Scientist: The target is an RNA-binding S4 domain-containing protein from Verrucomicrobiota, possibly a single domain of it. Its sequence: MSGEPVAKARIDRWLWAVRQFKTRTLASDACRGGKIRVRDEKVKPSYGLKVGEVVEIQSGPITKCLKVVGLIEKRVGAKLVAAFMKDLTPPEDYMLLQQTAAQKVLRRDRGTGRPTKRDRREIERLFGED

The starting design, a 77-residue minibinder: QYFYDKAIQILQHMAQYYEDEPIQKIIKEFMKLVKKGELTAEELKKKWKELSKKYGVDYPKLNRLIAIIIEMLAKQQ

The predicted pose of the binder on its target:
């Protein structure tokens, strides 16, 4: 049960090891398809990760931001993932995946910045709360 | 069941996302209340306000996220 840290880790194997892709081939393909970036640059599947780097994954309408906490190339169980990766993706971004009426309202008004007290009342009205 | 499962997933993410220990605690306590399944949306809002006062947490973005999560749970009914 020990995900023993290694001195170097390929990004494609690390992504698979921390359960971001079901297979190593899918992780490699995501790198080749330009869905994986580090410091805003596309990376090859063989890119050598360093602890502290942030891996960005384009996942539909959101970009996941994963901090490298530890280097590993062997797949670990879900409970052990936190020893090697921290998900820095804002919770708001995961809510965009739900495509609720509230999310649609917020997206139409996003040019005004963060929600105001009036915006919260509008959300409550849409969900039947007054 | 879909909105319940998604609400729990987001709460679980929030519990690890924030580094402030009081914030982590109120999210975990709130998630226990949600999993127990005995409270209405209005009661959950009241409980969130009580937890926020108990732990001295007043973070507008967190309150907004919790309000949206409560609305997701209300759609189960």
């Amino acid at each position: 049960m020990s995900g023993e840290p290694v001195a170097k880790a390929r990004i494609d194997r690390w992504l698979w090891a921390v359960r971001q892709f079901k297979t190593r081939t899918l992780a490699s393909d995501a790198c080749r398809g330009g869905k994986i970036r580090v410091r805003d640059e596309k990376v090859k599947p063989s890119y050598g990760l360093k602890v502290g780097e942030v891996v960005e994954i384009q996942s539909g309408p959101i970009t996941k931001c994963l901090k490298v906490v530890g280097l590993i190339e062997k797949r670990v169980g879900a409970k052990l993932v936190a020893a090697f990766m921290k998900d820095l993706t804002p919770p708001e971004d995961y809510m965009l995946l739900q495509q609720t009426a509230a999310q649609k309202v917020l997206r139409r008004d996003r040019g005004t910045g963060r929600p105001t007290k009036r915006d919260r009342r509008e959300i409550e009205r849409l969900f039947g709360e007054d | 069941q879909y909105f319940y499962d998604k609400a729990i997933q987001i709460l679980q993410h929030m519990a690890q996302y924030y580094e402030d220990e009081p914030i982590q605690k109120i999210i975990k306590e709130f998630m226990k209340l949600v999993k127990k399944g005995e409270l209405t949306a209005e009661e959950l809002k009241k409980k969130w306000k009580e937890l926020s006062k108990k732990y001295g947490v007043d973070y507008p973005k967190l309150n907004r996220l919790i309000a949206i999560i409560i609305e997701m749970l209300a759609k189960q009914q």

Where does it sit?

Colleague: Mainly on the target's strand at K86 and D87, the loop L88 to P90, and the helix bearing P91, Y94, M95 and Q98. All structures and outcomes here are computed, not measured.

Scientist: What does Y18I, in a binder loop, do?

Colleague: It is predicted to weaken binding greatly. Y18 only grazes target P91, which hardly explains the loss, and the mutant cannot be placed reliably.

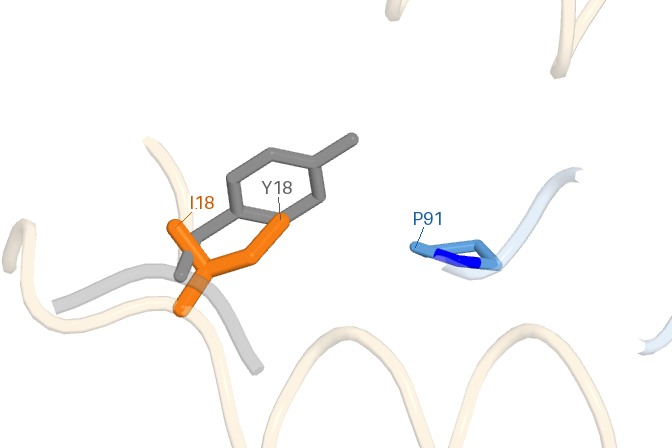
Y18I overlaid on the earlier pose near target P91, with the old side chain gray, the new orange and target residues blue. Dashes in these pictures mark polar contacts in a single prediction; only those that persist from model to model count as bonds in the text.

Scientist: And Y2R+I10Q+L65A, spanning a loop and helices 1 and 4?

Colleague: It underperforms badly in silico, with no dependable pose. Binder I10 and L65 both rest on target M95, and L65 also meets P91 and E92. Polar glutamine and small alanine may strip away that nonpolar cover, though no single mutation can be blamed.

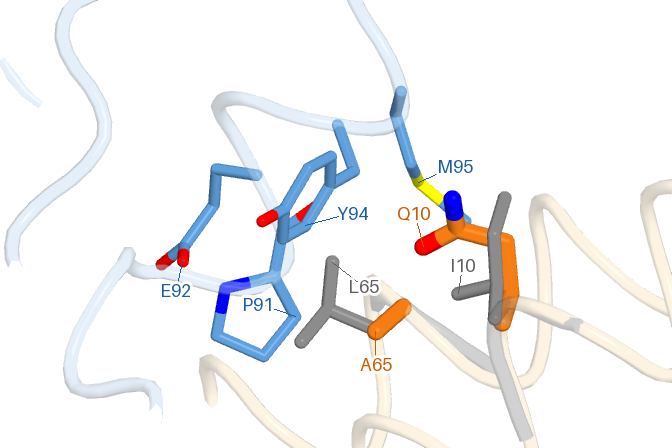
I10Q and L65A overlaid on the earlier pose near target P91, E92 and M95.

Scientist: What about K6P, in helix 1?

Colleague: It is predicted to strengthen binding and becomes the incumbent. Both lysine and proline lie against target Q98, so that contact doesn't explain the gain. The pose shifts, perhaps because proline constrains the backbone near the helix's start.

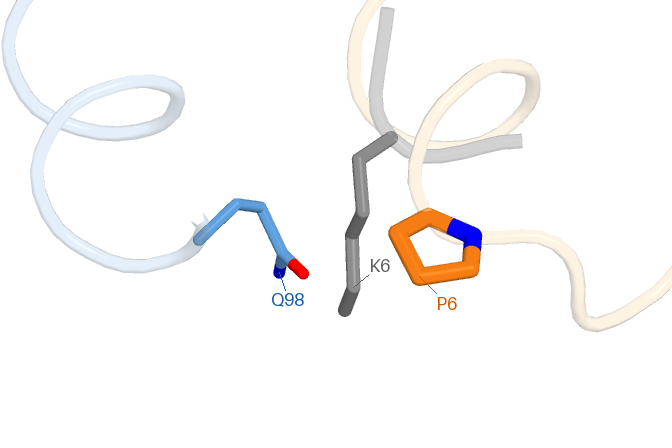
K6P beside target Q98.

Scientist: P6E+K61A+L65I, in helices 1 and 4?

Colleague: That is predicted to be severely damaging, leaving the placement uncertain. In the incumbent, P6 meets target Q98, K61 skims G128 and D130, and L65 covers E92 and M95. Altered charge or isoleucine's branching could be responsible.

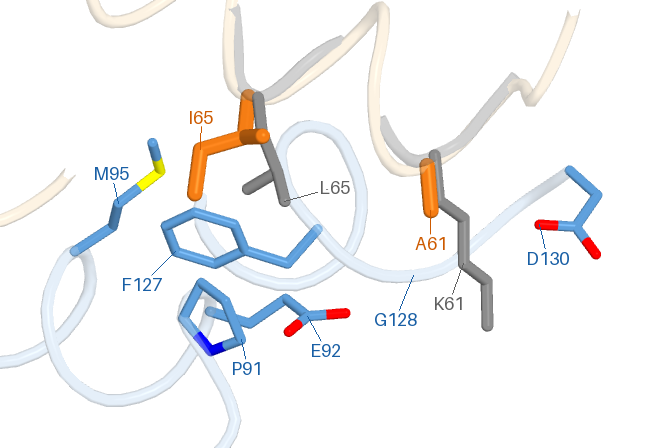
L65I and K61A overlaid on the earlier pose near target E92, M95, G128 and D130.

Scientist: I10L+N63D+I68Q, in the same helices?

Colleague: This mutant outperforms in silico and is carried forward. The pose shifts, and binder position 10 trades target Y94 for P91 while keeping M95. D63 gains a faint touch on target F127, while Q68 keeps M95 but gives up L126 and F127. Binder M72 replaces I69 against M95. Leucine may fit this nonpolar patch better, but its contribution isn't isolated.

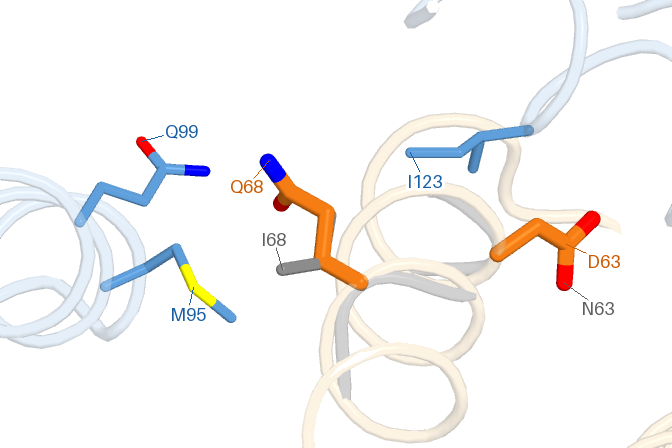
I68Q and N63D near target M95, Q99 and I123, with the old binder overlaid on the new pose.

Scientist: H13S+Y17W+E19Y, around the end of helix 1?

Colleague: It is predicted to bind far more weakly, and no trustworthy complex emerges. Binder H13 lies against target D87, P91 and Y94 and hydrogen-bonds to the T89 backbone. Y17 covers target L88 through P91, and E19 forms a salt bridge with K86. Serine is probably too short, tryptophan may be too bulky, and tyrosine lacks the charge.

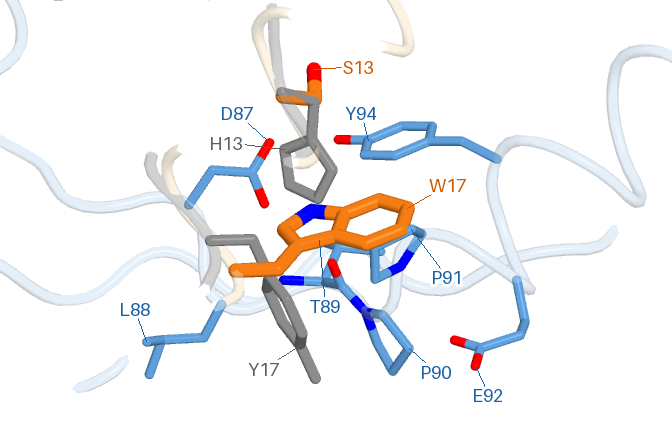
Y17W and H13S overlaid on the earlier pose near target D87 through E92 and Y94.

Scientist: How does L10Q+Q16E+D63E fare?

Colleague: It underperforms sharply in silico, without a clear pose. Binder L10 sits on target P91 and M95, Q16 in helix 1 hydrogen-bonds to the D87 backbone, and D63 brushes F127. Glutamine may be too polar at 10, and glutamate at 16 cannot donate a hydrogen bond.

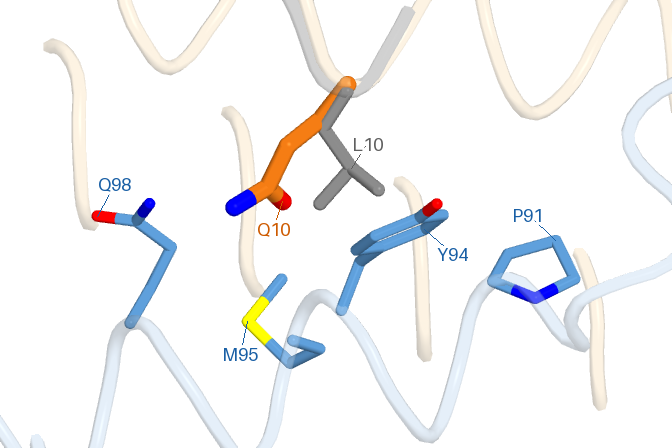
L10Q overlaid on the earlier pose near target P91, Y94, M95 and Q98.

Scientist: Y17V+K45M+E71K, across helices 1, 3 and 4?

Colleague: It is predicted to be very damaging, and its contacts are unresolved. In the incumbent, K45 leans on target F127 and E71 grazes L126. Valine probably cannot span L88 through P91 as binder Y17 does, though the other mutations may contribute.

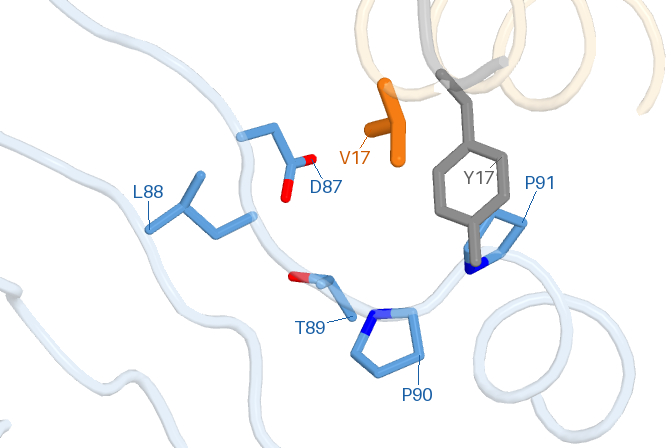
Y17V beside target D87 through P91.

Scientist: A7Q+M72L+K75L, in helices 1 and 4?

Colleague: This is predicted to bind more tightly and becomes the incumbent. Unlike alanine, Q7 hydrogen-bonds to target Q98. L72 keeps methionine's contacts with M95 and Q98, and L75 newly brushes L106 and R114. As the pose shifts, binder P6 gains a backbone hydrogen bond to Q98 and contact with I123, I69 returns to M95, and L65 leaves E92. Pairing with Q98's amide plausibly helps, but credit belongs to the set.

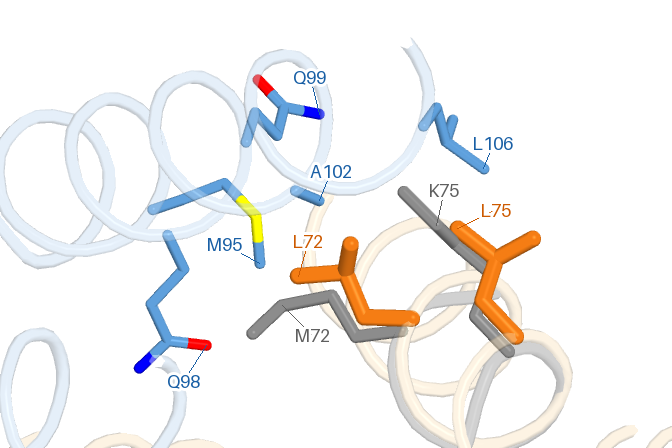
M72L and K75L near target M95, Q98 and L106, with the old binder overlaid on the new pose.

Scientist: I8V+Q12E+K28R, in helices 1 and 2?

Colleague: It is predicted to be tolerated, with no real gain, so the incumbent stays. None of these positions consistently touches the target before or after.

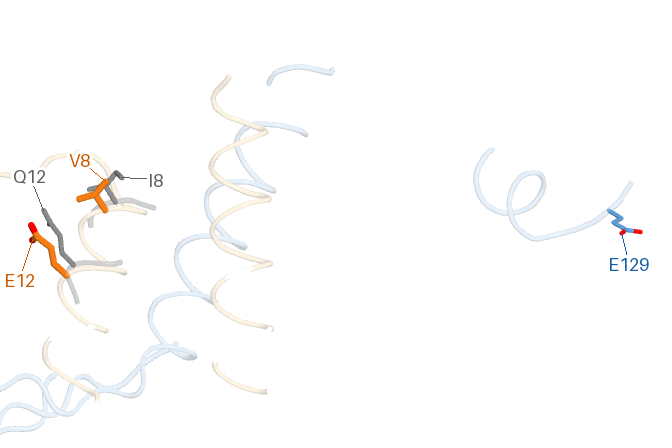
Q12E and I8V with target E129.

Scientist: What of Q9K+Y18F+L72Y?

Colleague: It is predicted to weaken binding drastically, with no settled pose. Binder Q9, in helix 1, meets target F127 and E129, Y18 now rests on P91, and L72 on M95 and Q98. Tyrosine may crowd position 72, or Y18's hydroxyl may matter.

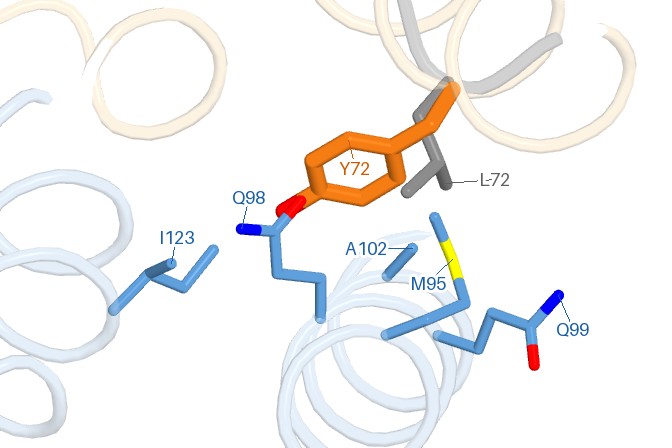
L72Y overlaid on the earlier pose near target M95, Q98, Q99 and A102.

Scientist: And F3K+Q9R+Y17K?

Colleague: It underperforms heavily in silico and cannot be positioned with confidence. Binder F3, in a loop, has no stable target contact, whereas Q9 touches F127 and E129. I suspect losing Y17 matters, since aromatic rings suit prolines such as target P90 and P91, but it doesn't change alone.

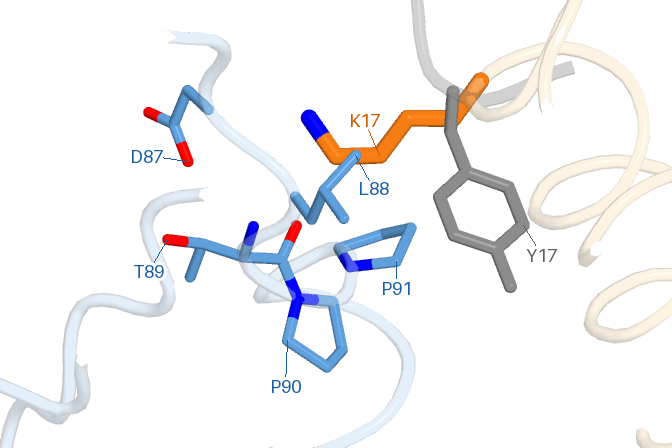
Y17K beside target D87 through P91.

Scientist: F3A+D5A+Q68N, in the opening loop and helix 4?

Colleague: It is predicted to be neutral and isn't kept. Binder position 3 stays off the target, position 5 loses a marginal touch on E124, and N68 still reaches M95. Binder L72 gains target Q99 while L65 loses P91, perhaps an even trade.

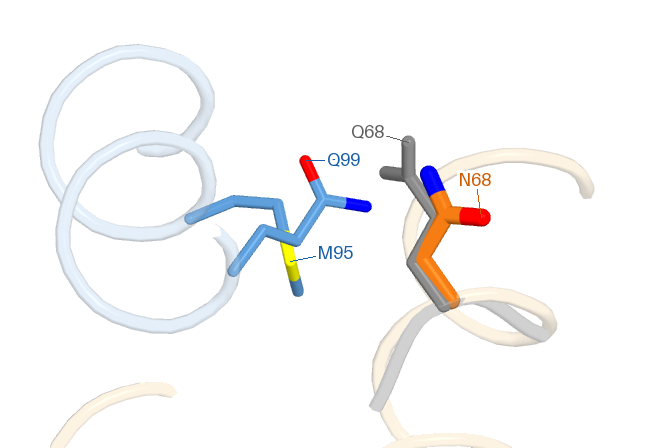
Q68N beside target M95 and Q99.

Scientist: R64E, in helix 4?

Colleague: Predicted binding is essentially unchanged, and the incumbent stays. Neither side chain holds a target contact. Binder K61 gains a salt bridge with target E92, without evident benefit.

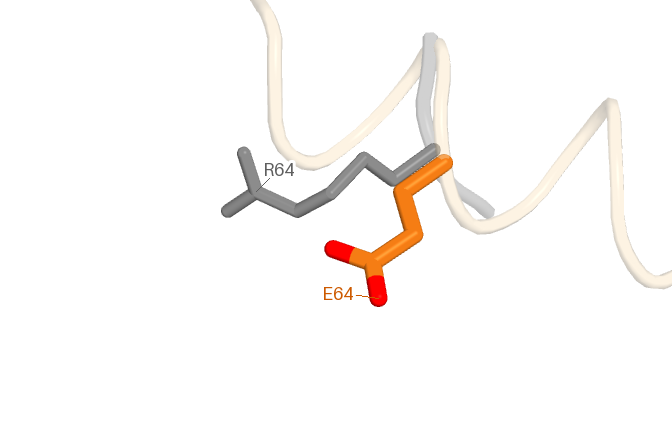
R64E, with no target residue close enough to draw.

Scientist: What does L10Y do?

Colleague: It is predicted to be highly damaging, with no reliable pose. Binder L10 nestles among target P91, M95, Q98 and F127, a space that probably fits leucine or isoleucine but not a large ring with a hydroxyl.

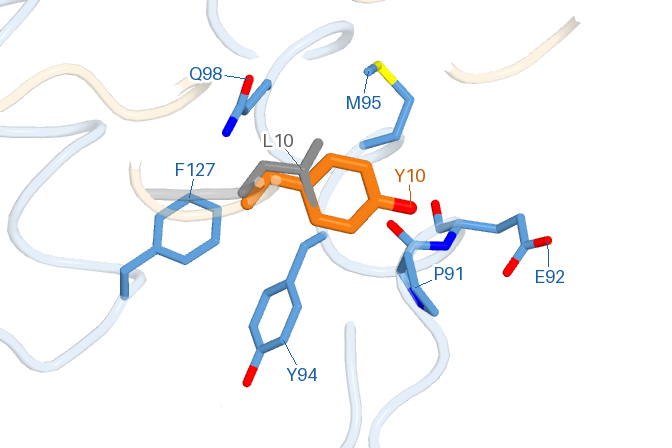
L10Y overlaid on the earlier pose near target P91, M95, Q98 and F127.

Scientist: P6N+Q7N+Q9R, all in helix 1?

Colleague: It performs about equally in silico and isn't adopted. N6 contacts target Q98, I123 and L126, hydrogen-bonding to the I123 backbone instead of Q98. N7 keeps the Q98 hydrogen bond, and R9 keeps F127 while swapping E129 for a salt bridge with D130. Binder Y2 gains target R120 and F3 gains A101 and A102, but E19 loses its bridge to K86. These changes may cancel out.

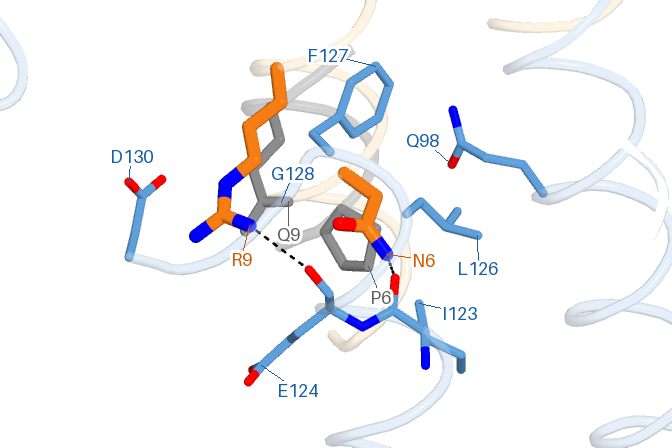
P6N and Q9R near target Q98, I123, F127 and D130.

Scientist: And H13F?

Colleague: It is predicted to bind much more weakly. Phenylalanine still lies against target D87, P91 and Y94 but cannot hydrogen-bond to the T89 backbone. Binder P6, L10 and Y17 also lose target I123, P91 and L88, respectively. Histidine's hydrogen bond may therefore hold the helix in register.

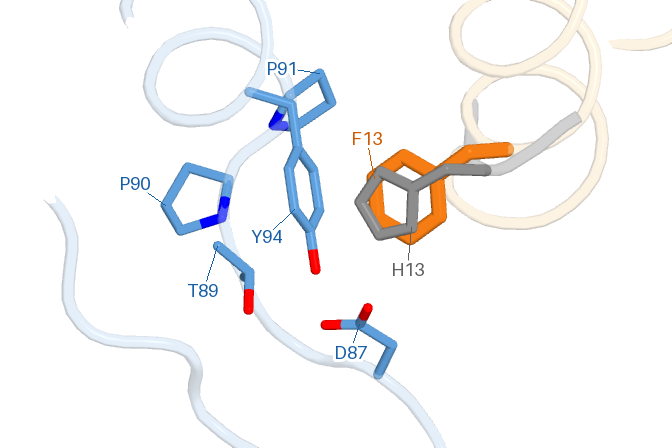
H13F beside target D87, T89, P91 and Y94.

Scientist: Which design is best overall?

Colleague: The one carrying K6P+A7Q+I10L+N63D+I68Q+M72L+K75L. It is predicted to bind far more tightly than the start, with a confidently modelled interface. Its sequence: QYFYDPQIQLLQHMAQYYEDEPIQKIIKEFMKLVKKGELTAEELKKKWKELSKKYGVDYPKLDRLIAQIIELLALQQ

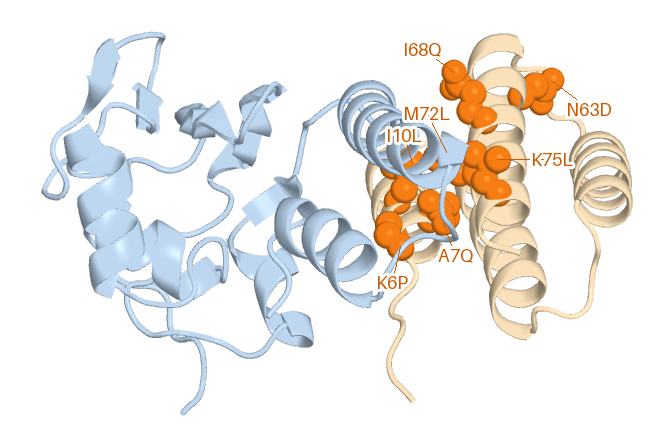
The final complex, with the target pale blue, the binder pale orange and side chains that differ from the start as orange spheres.

Scientist: So what does this target want from a binder?

Colleague: The predictions favor nonpolar cover over target P91 and M95, supplied by binder L10, M14, L65, I69 and L72. Position 13 does best with a ring that also hydrogen-bonds to the target's T89 backbone. Tyrosine is worth keeping at 18, and probably at 17 over the target's loop. An amide side chain at 7 pairs with target Q98, while proline or asparagine at 6 and either amide at 68 appear acceptable. Extra salt bridges bring no clear predicted gain.

The predictions argue most directly against tyrosine at 10, phenylalanine at 13 and isoleucine at 18. Glutamine at 10, tyrosine at 72 and replacements for Y17 or L65 also look risky, though that evidence comes only from combined mutations.